The target is an Arc-like DNA binding domain-containing protein from Sulfurimonas sp., or possibly one domain of it: MNRKKIIATVKSQEEEKVPFSLKLPASLKEDIQSLAEKESVSMNSLIVVTLQSLINDDCGNELNKTKSFLVDYRDYLYHQLTGFYPTDPDEAIMKDTMKSKINALNSLLEDDK

The starting binder is an antibody Fv, numbered sequentially along each chain: VH: EVQLVESGGGLVQPGGSLRLSCAASGLTLRYNGIRWVRQAPGKGLEWVSLIYGSGYIEYADSVKGRFIISRHNSKNILYLQMNSLRAEDTAVYFCARDYYLGGMDVWGQGTAVTVSA VL: DIQLTQSPSFLSASVGDRVTITCRASQGVSNELAWYQQKPGRAPKLLIYAANTLQSGVPSRFSGSGSGTVFTLTISSLQPEDFATYYCQQYYYEPITFGQGTKLEIK

Computed backbone of the complex, before any changes:
């Protein structure tokens, strides 16, 4: 979950609330309290938005961002790899290194095939 | 399962325009590189254009400035807008997945384009 | 651009024969060469990539060898369904380029 996104969502929410009672470990309560004070929002609003983020499966959004980054990095490497013809042994080693990274990324992203 | 299906080919006069489509199923265009490759009647294969999932785009010199590749991610469809068409653009146009160091492993059936007066 | 020249351009052989097609690159392409089969009116089909790696689902009678500038595609025991045109293609450097093709006829 992205901390900045949570804070922005808290500041935009105006839905009616119903009472709920929650007991927290003392260190967690203190940490949430410190964050709420630092960001000028209530503890209750932080907790509500965090729980709503879990319900909405925003963890899946982080996985999609990671997959997109790895795909874009593979594209970058491949474009660099095919964008030059080596003129000496050091450049040939560099091109081989990019190939190895692309092969590792292909294995990691195997479900794309 | 994994399929690429081209459409939009036809007969067009020189100087005309045509838009080809490549619909993908079983693969996500946002995560894959796709090439357009063409084959003139009785001739070999010629690369035309490339788009990577990240948005890197390349064109063959022969079509640069006339052809525009684009992608609609939510529809999972790739387009090739062909402008200022010439007789030498007459070919069957294939879309194919470029699997990086693994070759072009998935091909559509092709769509025929004829440019004649 | 890297030019690929195939030999022979045309080949006639009998079922059961061993067939070899050669691809020569104008510059070294390491092992970044693929082979495709194309039957009339159909799309190309990938056979071999990385010079010698057999694509999934391709019969084991197909094999590739070579590196640098000279590559070969071999069919160890020709079958009637192997009638096709064969293309080599390099992907070592953009633009990717194809050989002119080798048309294989079965007697």
């Amino acid at each position: 979950m992205n901390r900045k996104k949570i804070i922005a969502t808290v500041k935009s929410q105006e839905e009616e609330k119903v009472p709920f009672s929650l007991k927290l470990p003392a260190s967690l309560k203190e940490d949430i309290q410190s964050l709420a004070e630092k960001e000028s929002v209530s503890m209750n609003s932080l907790i509500v938005v965090t729980l709503q983020s879990l319900i909405n499966d925003d963890c899946g959004n982080e996985l999609n961002k990671t997959k997109s980054f790895l795909v874009d990095y593979r594209d970058y490497l491949y474009h660099q790899l095919t964008g030059f013809y080596p003129t000496d042994p050091d450049e040939a080693i560099m091109k081989d290194t990019m190939k190895s990274k692309i092969n590792a990324l292909n294995s990691l992203l195997e479900d794309d095939k | 399962e994994v399929q690429l299906v081209e459409s939009g080919g036809g007969l067009v006069q020189p100087g005309g325009s045509l838009r080809l489509s490549c619909a993908a199923s079983g693969l996500t265009l946002r995560y894959n590189g796709i090439r357009w490759v063409r084959q003139a009647p009785g001739k070999g294969l010629e690369w035309v254009s490339l788009i990577y999932g990240s948005g890197y785009i390349e064109y063959a010199d022969s079509v640069k400035g006339r052809f525009i590749i684009s992608r609609h991610n939510s529809k999972n469809i790739l387009y090739l807008q062909m402008n200022s068409l010439r007789a030498e653009d007459t070919a069957v146009y294939f879309c194919a997945r470029d699997y990086y160091l693994g070759g072009m492993d998935v091909w559509g059936q092709g769509t025929a384009v004829t440019v004649s007066a | 651009d890297i030019q690929l020249t195939q030999s022979p351009s045309f080949l006639s052989a009998s079922v059961g024969d061993r067939v070899t097609i050669t691809c020569r690159a104008s510059q070294g392409v390491s092992n970044e060469l693929a082979w495709y089969q194309q039957k009339p009116g159909r799309a190309p089909k990938l056979l071999i990539y990385a010079a010698n790696t057999l694509q999934s689902g391709v019969p084991s009678r197909f094999s590739g060898s070579g590196s640098g500038t000279v590559f070969t595609l071999t069919i160890s025991s020709l079958q009637p369904e192997d009638f096709a045109t064969y293309y080599c293609q390099q992907y070592y450097y953009e633009p990717i380029t194809f050989g002119q093709g080798t048309k294989l006829e079965i007697k």

The site is largely helical. The heavy chain covers target V71, R74, D75 and Y78, while the light chain meets target K95, K99 and the loop from T82 to P86. All structures and binding effects here are computed, not measured.

Round 1 combines heavy-chain R30->M and L101->W with light-chain G28->S. Beforehand, the arginine pairs with target D72, the leucine rests on target Y78, K99 and I102, and the glycine backbone hydrogen-bonds to target Y85. The predicted effect is strongly negative. No reliable pose emerges, so the cause is unclear, and the starting design stays.

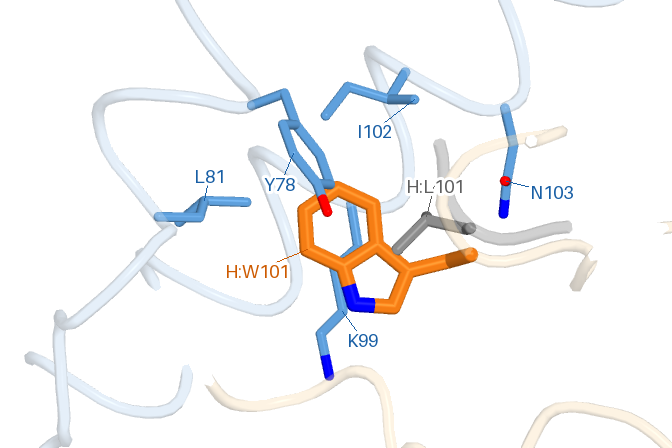
Heavy-chain L101->W near target Y78, K99 and I102, with the old side chain gray, the new one orange and target residues blue. Only one of the repeated predictions is pictured each time, with dashes for its possible hydrogen bonds; some don't hold up in repeat predictions, and the text doesn't count them.

Round 2 tries heavy-chain R30->S with light-chain S30->D and Y92->F. The arginine pairs with target D72, the old serine bonds to target K99, and the tyrosine contacts target Y85, P86 and K95. The calculation favors this set, which becomes the best design so far. The pose shifts: light-chain D30 forms a salt bridge with target K95, and light-chain F92 lies along target G83 to Y85, bonding backbone to backbone with G83. Heavy-chain T28 gains hydrogen bonds to target D111. These gains plausibly outweigh the arginine's lost salt bridge.

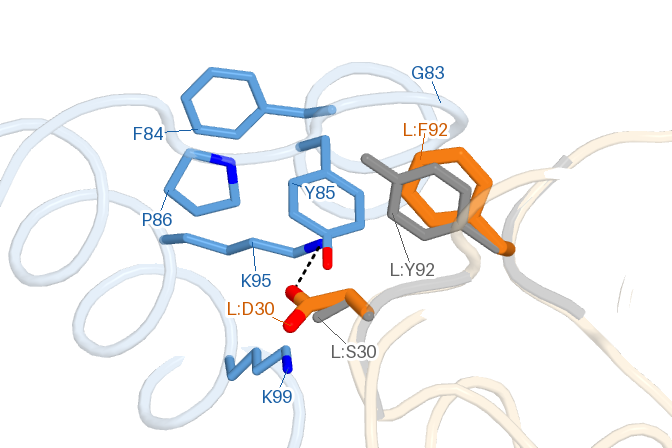
Light-chain Y92->F and S30->D near target G83, Y85 and K95, with the old binder laid onto the new pose.

Round 3 makes heavy-chain S30->R and N32->H, at residues that only graze the target, and light-chain D30->S, at the partner of target K95 and Y85. The variant underperforms in silico. The restored arginine does not recover target D72, and the serine merely brushes K95, so losing that charge pair is a likely cost.

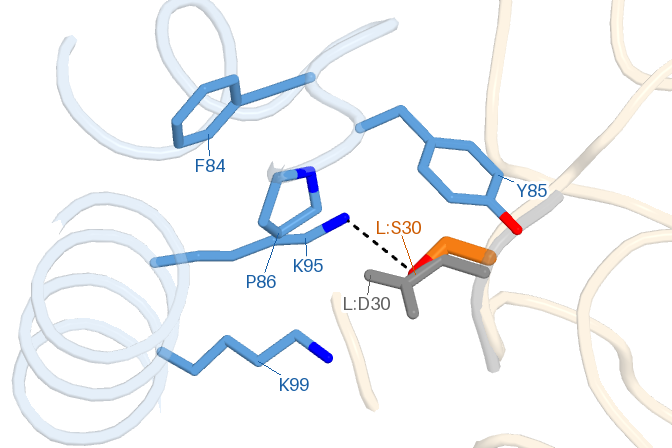
Light-chain D30->S beside target Y85 and K95.

Round 4 brings heavy-chain S30->A, S54->Y and Y100->I. The first serine skims target V71, while the second serine and the tyrosine both hydrogen-bond to target D75. This is a much poorer predicted binder. The isoleucine sits against target R74, Y78 and I102, but both positions lose their bonds to D75, perhaps leaving its carboxylate short of partners.

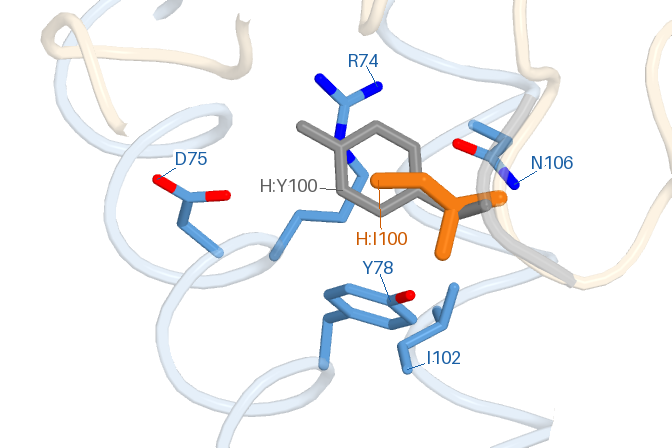
Heavy-chain Y100->I among target R74, D75 and Y78.

Round 5 introduces heavy-chain Y56->S, Y100->L and G102->H. Only Y100 has steady contacts, with target R74, D75 and Y78. The replacements are predicted to be advantageous, and all three join the best design so far. The leucine keeps R74 and Y78 and bonds through its backbone to target N106, while the histidine hydrogen-bonds to target N103. That added reach from CDR-H3 may explain the gain, and the tyrosine's bond to D75 appears dispensable.

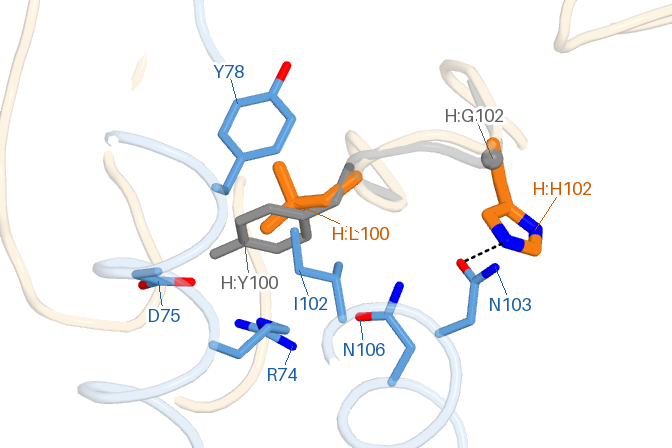
Heavy-chain Y100->L and G102->H near target Y78, N103 and N106.

Round 6 tests heavy-chain G53->P and L101->T with light-chain G28->P. The heavy-chain glycine's backbone bonds to target D75, the leucine covers target Y78, K99 and I102, and the light-chain glycine grazes target Y85. The calculation strongly disfavors the result. The threonine loses Y78, and CDR-H2 gives up backbone bonds to D75. Proline has no backbone NH to donate, which probably contributes.

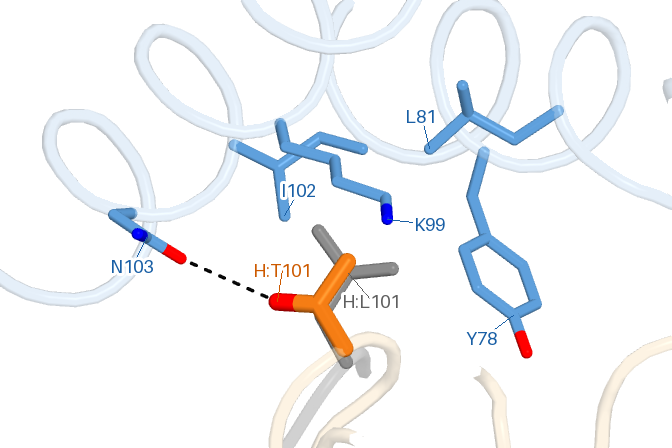
Heavy-chain L101->T beside target Y78, I102 and N103.

Round 7 pairs heavy-chain S54->N and L101->F with light-chain F92->P. The old residues touch target D75, Y78 and the G83 loop, respectively. Predicted binding is far poorer. The new phenylalanine adds target L81, but the asparagine lacks serine's side-chain bond, and the proline loses the backbone bond to G83. Either loss could be responsible.

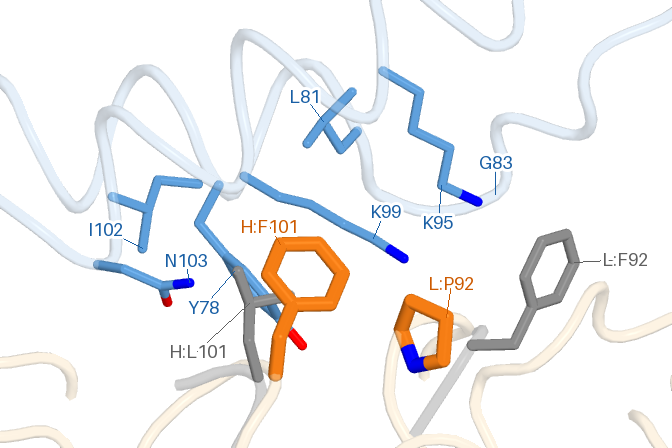
Heavy-chain L101->F and light-chain F92->P near target Y78, L81 and G83.

Round 8 installs heavy-chain G26->Y, Y31->W and S54->W. The glycine skims target D111, the tyrosine leans on target K67 and V71, and the serine bonds to target D75. In silico, the design underperforms badly. Heavy-chain W31 keeps its predecessor's contacts and adds D111, whereas W54 loses D75, making it the likelier culprit.

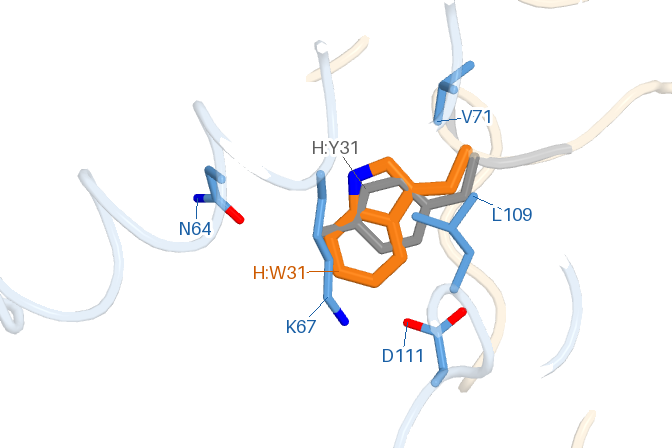
Heavy-chain Y31->W near target K67, V71 and D111.

Round 9 makes heavy-chain S56->Y, Y99->V and L101->E. The serine has no steady partner, the tyrosine contacts target N106 and E110, and the leucine meets target Y78, K99 and I102. The set is predicted to be very damaging. The valine loses E110, the glutamate does not pair with K99, and heavy-chain H102 releases target N103. Putting a charge against a largely nonpolar patch may be costly too.

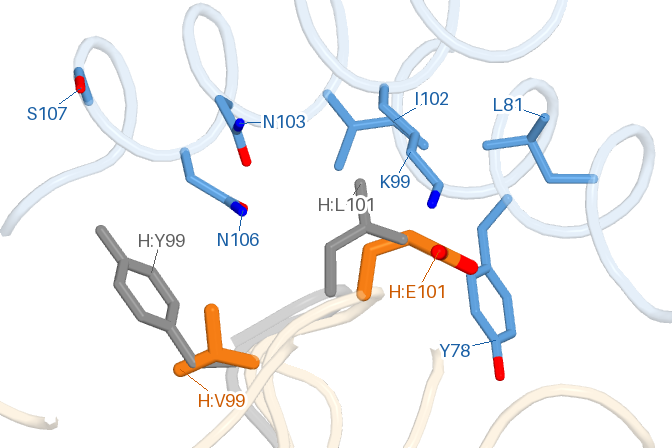
Heavy-chain L101->E and Y99->V near target Y78, I102 and N106.

Round 10 combines heavy-chain G53->R and S54->G, both at partners of target D75, with light-chain F92->N, on the target's G83 loop. The predicted effect is sharply negative. The binder cannot be placed with confidence, so contacts offer no explanation.

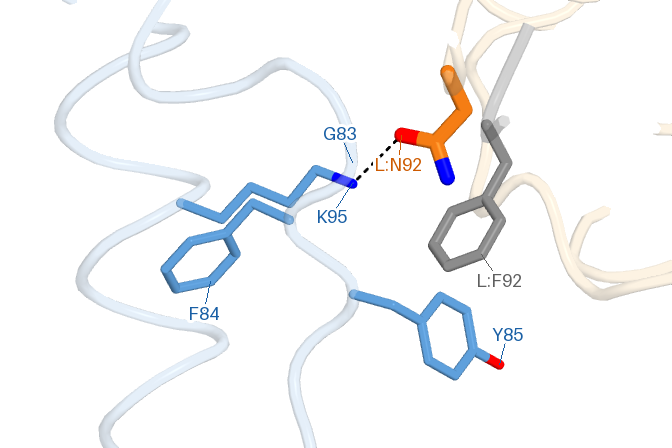
Light-chain F92->N with target G83, F84 and Y85.

Round 11 tries heavy-chain S54->I with light-chain Y91->H and F92->M. The serine bonds to target D75, the tyrosine brushes target Y78, and the phenylalanine lines the target loop. The variant is heavily disfavored by the calculation. Methionine preserves the loop contacts and histidine bonds to Y78, but isoleucine has no hydroxyl for D75. That may be the cost, along with a lost salt bridge between light-chain E32 and target K99.

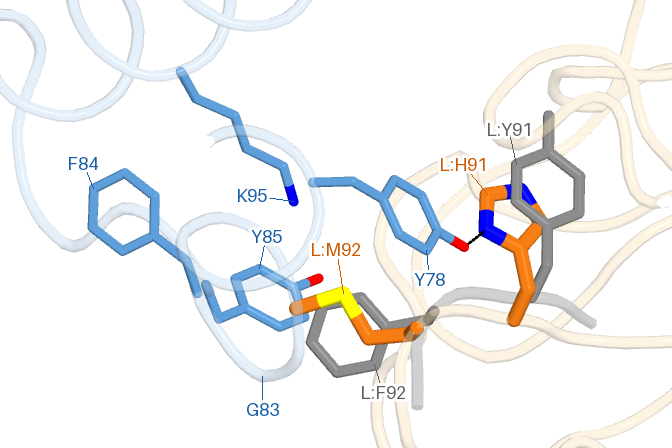
Light-chain F92->M and Y91->H near target Y78, G83 and Y85.

Round 12 brings heavy-chain T28->Y, Y31->K and L100->M. The threonine bonds to target D111, the tyrosine rests on target K67 and V71, and the leucine contacts target R74, Y78 and N106. This is a poorer predicted binder. The lysine pairs with D111 but sits near the positive K67, while positions 28 and 100 lose their hydrogen bonds. Repulsion and lost bonds may together outweigh the new salt bridge.

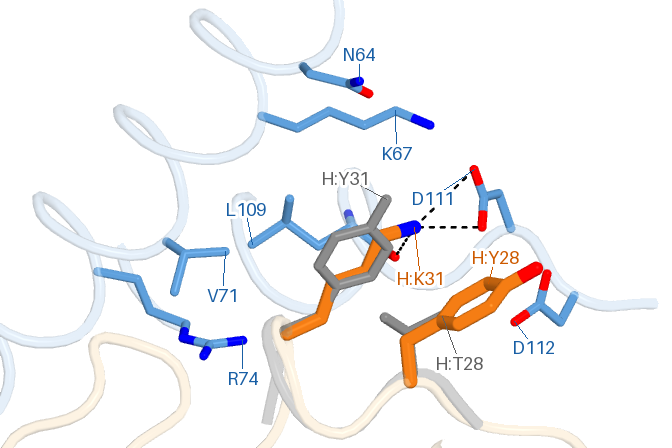
Heavy-chain Y31->K and T28->Y near target K67 and D111.

Round 13 tests heavy-chain N32->D with light-chain Y91->W and F92->H. The asparagine grazes target R74 and D111, the tyrosine grazes target Y78, and the phenylalanine follows the target loop. The predicted effect is negative. The loop contacts survive, but the aspartate lies near target E110, and heavy-chain T28 lets go of D111. This acidic stretch probably repels another acid.

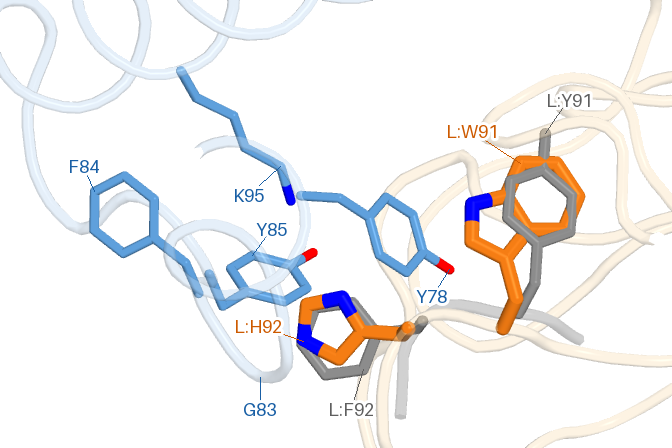
Light-chain F92->H and Y91->W beside target Y78, F84 and Y85.

Round 14 makes heavy-chain S54->L and L101->Y with light-chain F92->Q, at residues touching target D75, I102 and Y85, respectively. The design underperforms in silico. Tyrosine and glutamine both hydrogen-bond to target K95, yet those three earlier contacts disappear. New polar bonds compete with water and may not repay such losses.

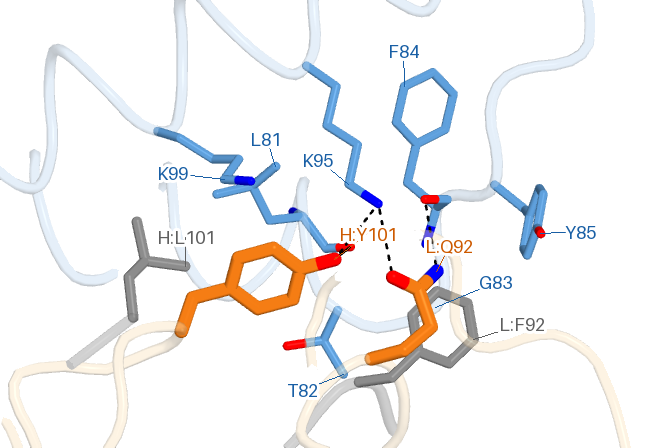
Heavy-chain L101->Y and light-chain F92->Q near target L81, F84 and K95.

Round 15 introduces heavy-chain L27->N and G53->S with light-chain D30->N. The leucine skims target D111, the glycine bonds to target D75, and the aspartate pairs with target K95. The combination is predicted to be severely damaging. With no dependable pose, crowding near D75 and the loss of charge are only guesses.

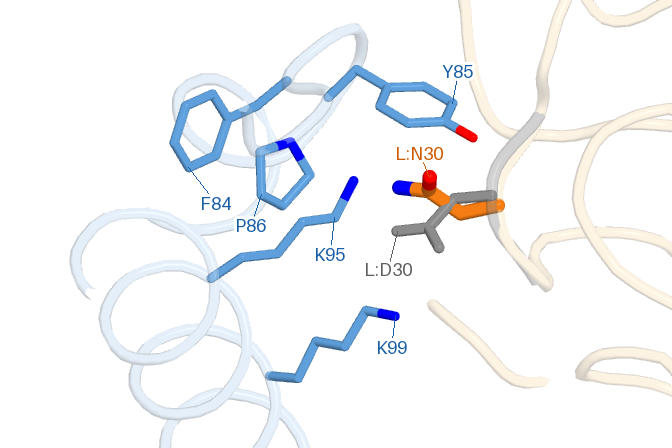
Light-chain D30->N with target Y85, K95 and K99.

The overall best is the round 5 design, which carries heavy-chain R30->S, Y56->S, Y100->L and G102->H, plus light-chain S30->D and Y92->F. It is a far better predicted binder than the start, with a moderately confident modelled interface.

Its sequence is: VH: EVQLVESGGGLVQPGGSLRLSCAASGLTLSYNGIRWVRQAPGKGLEWVSLIYGSGSIEYADSVKGRFIISRHNSKNILYLQMNSLRAEDTAVYFCARDYLLHGMDVWGQGTAVTVSA VL: DIQLTQSPSFLSASVGDRVTITCRASQGVDNELAWYQQKPGRAPKLLIYAANTLQSGVPSRFSGSGSGTVFTLTISSLQPEDFATYYCQQYFYEPITFGQGTKLEIK

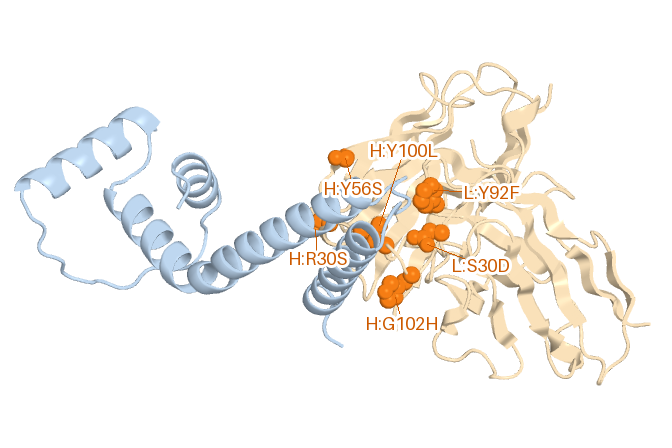
The whole final complex, with the target pale blue, the binder pale orange and side chains that differ from the start as orange spheres.

What does this target want? Replacements always came in groups, so lessons about single positions are inferences. The predictions favor small residues facing target D75: heavy-chain G53 for its backbone bond and S54 for its hydroxyl. Around target Y78 they favor leucines at heavy-chain 100 and 101, flanked by Y99 and H102 as hydrogen-bonding partners for target E110 and N103. Heavy-chain Y31 supplies a ring against target K67 and V71, and heavy-chain T28 a hydroxyl for target D111.

On the light chain, the predictions favor acidic D30 and E32 opposite the target's K95 and K99, and a nonpolar F92 whose backbone can bond to target G83. They argue against bulk at heavy-chain 53 and 54, proline where the backbone donates a hydrogen bond, and like charges beside target K67 or E110.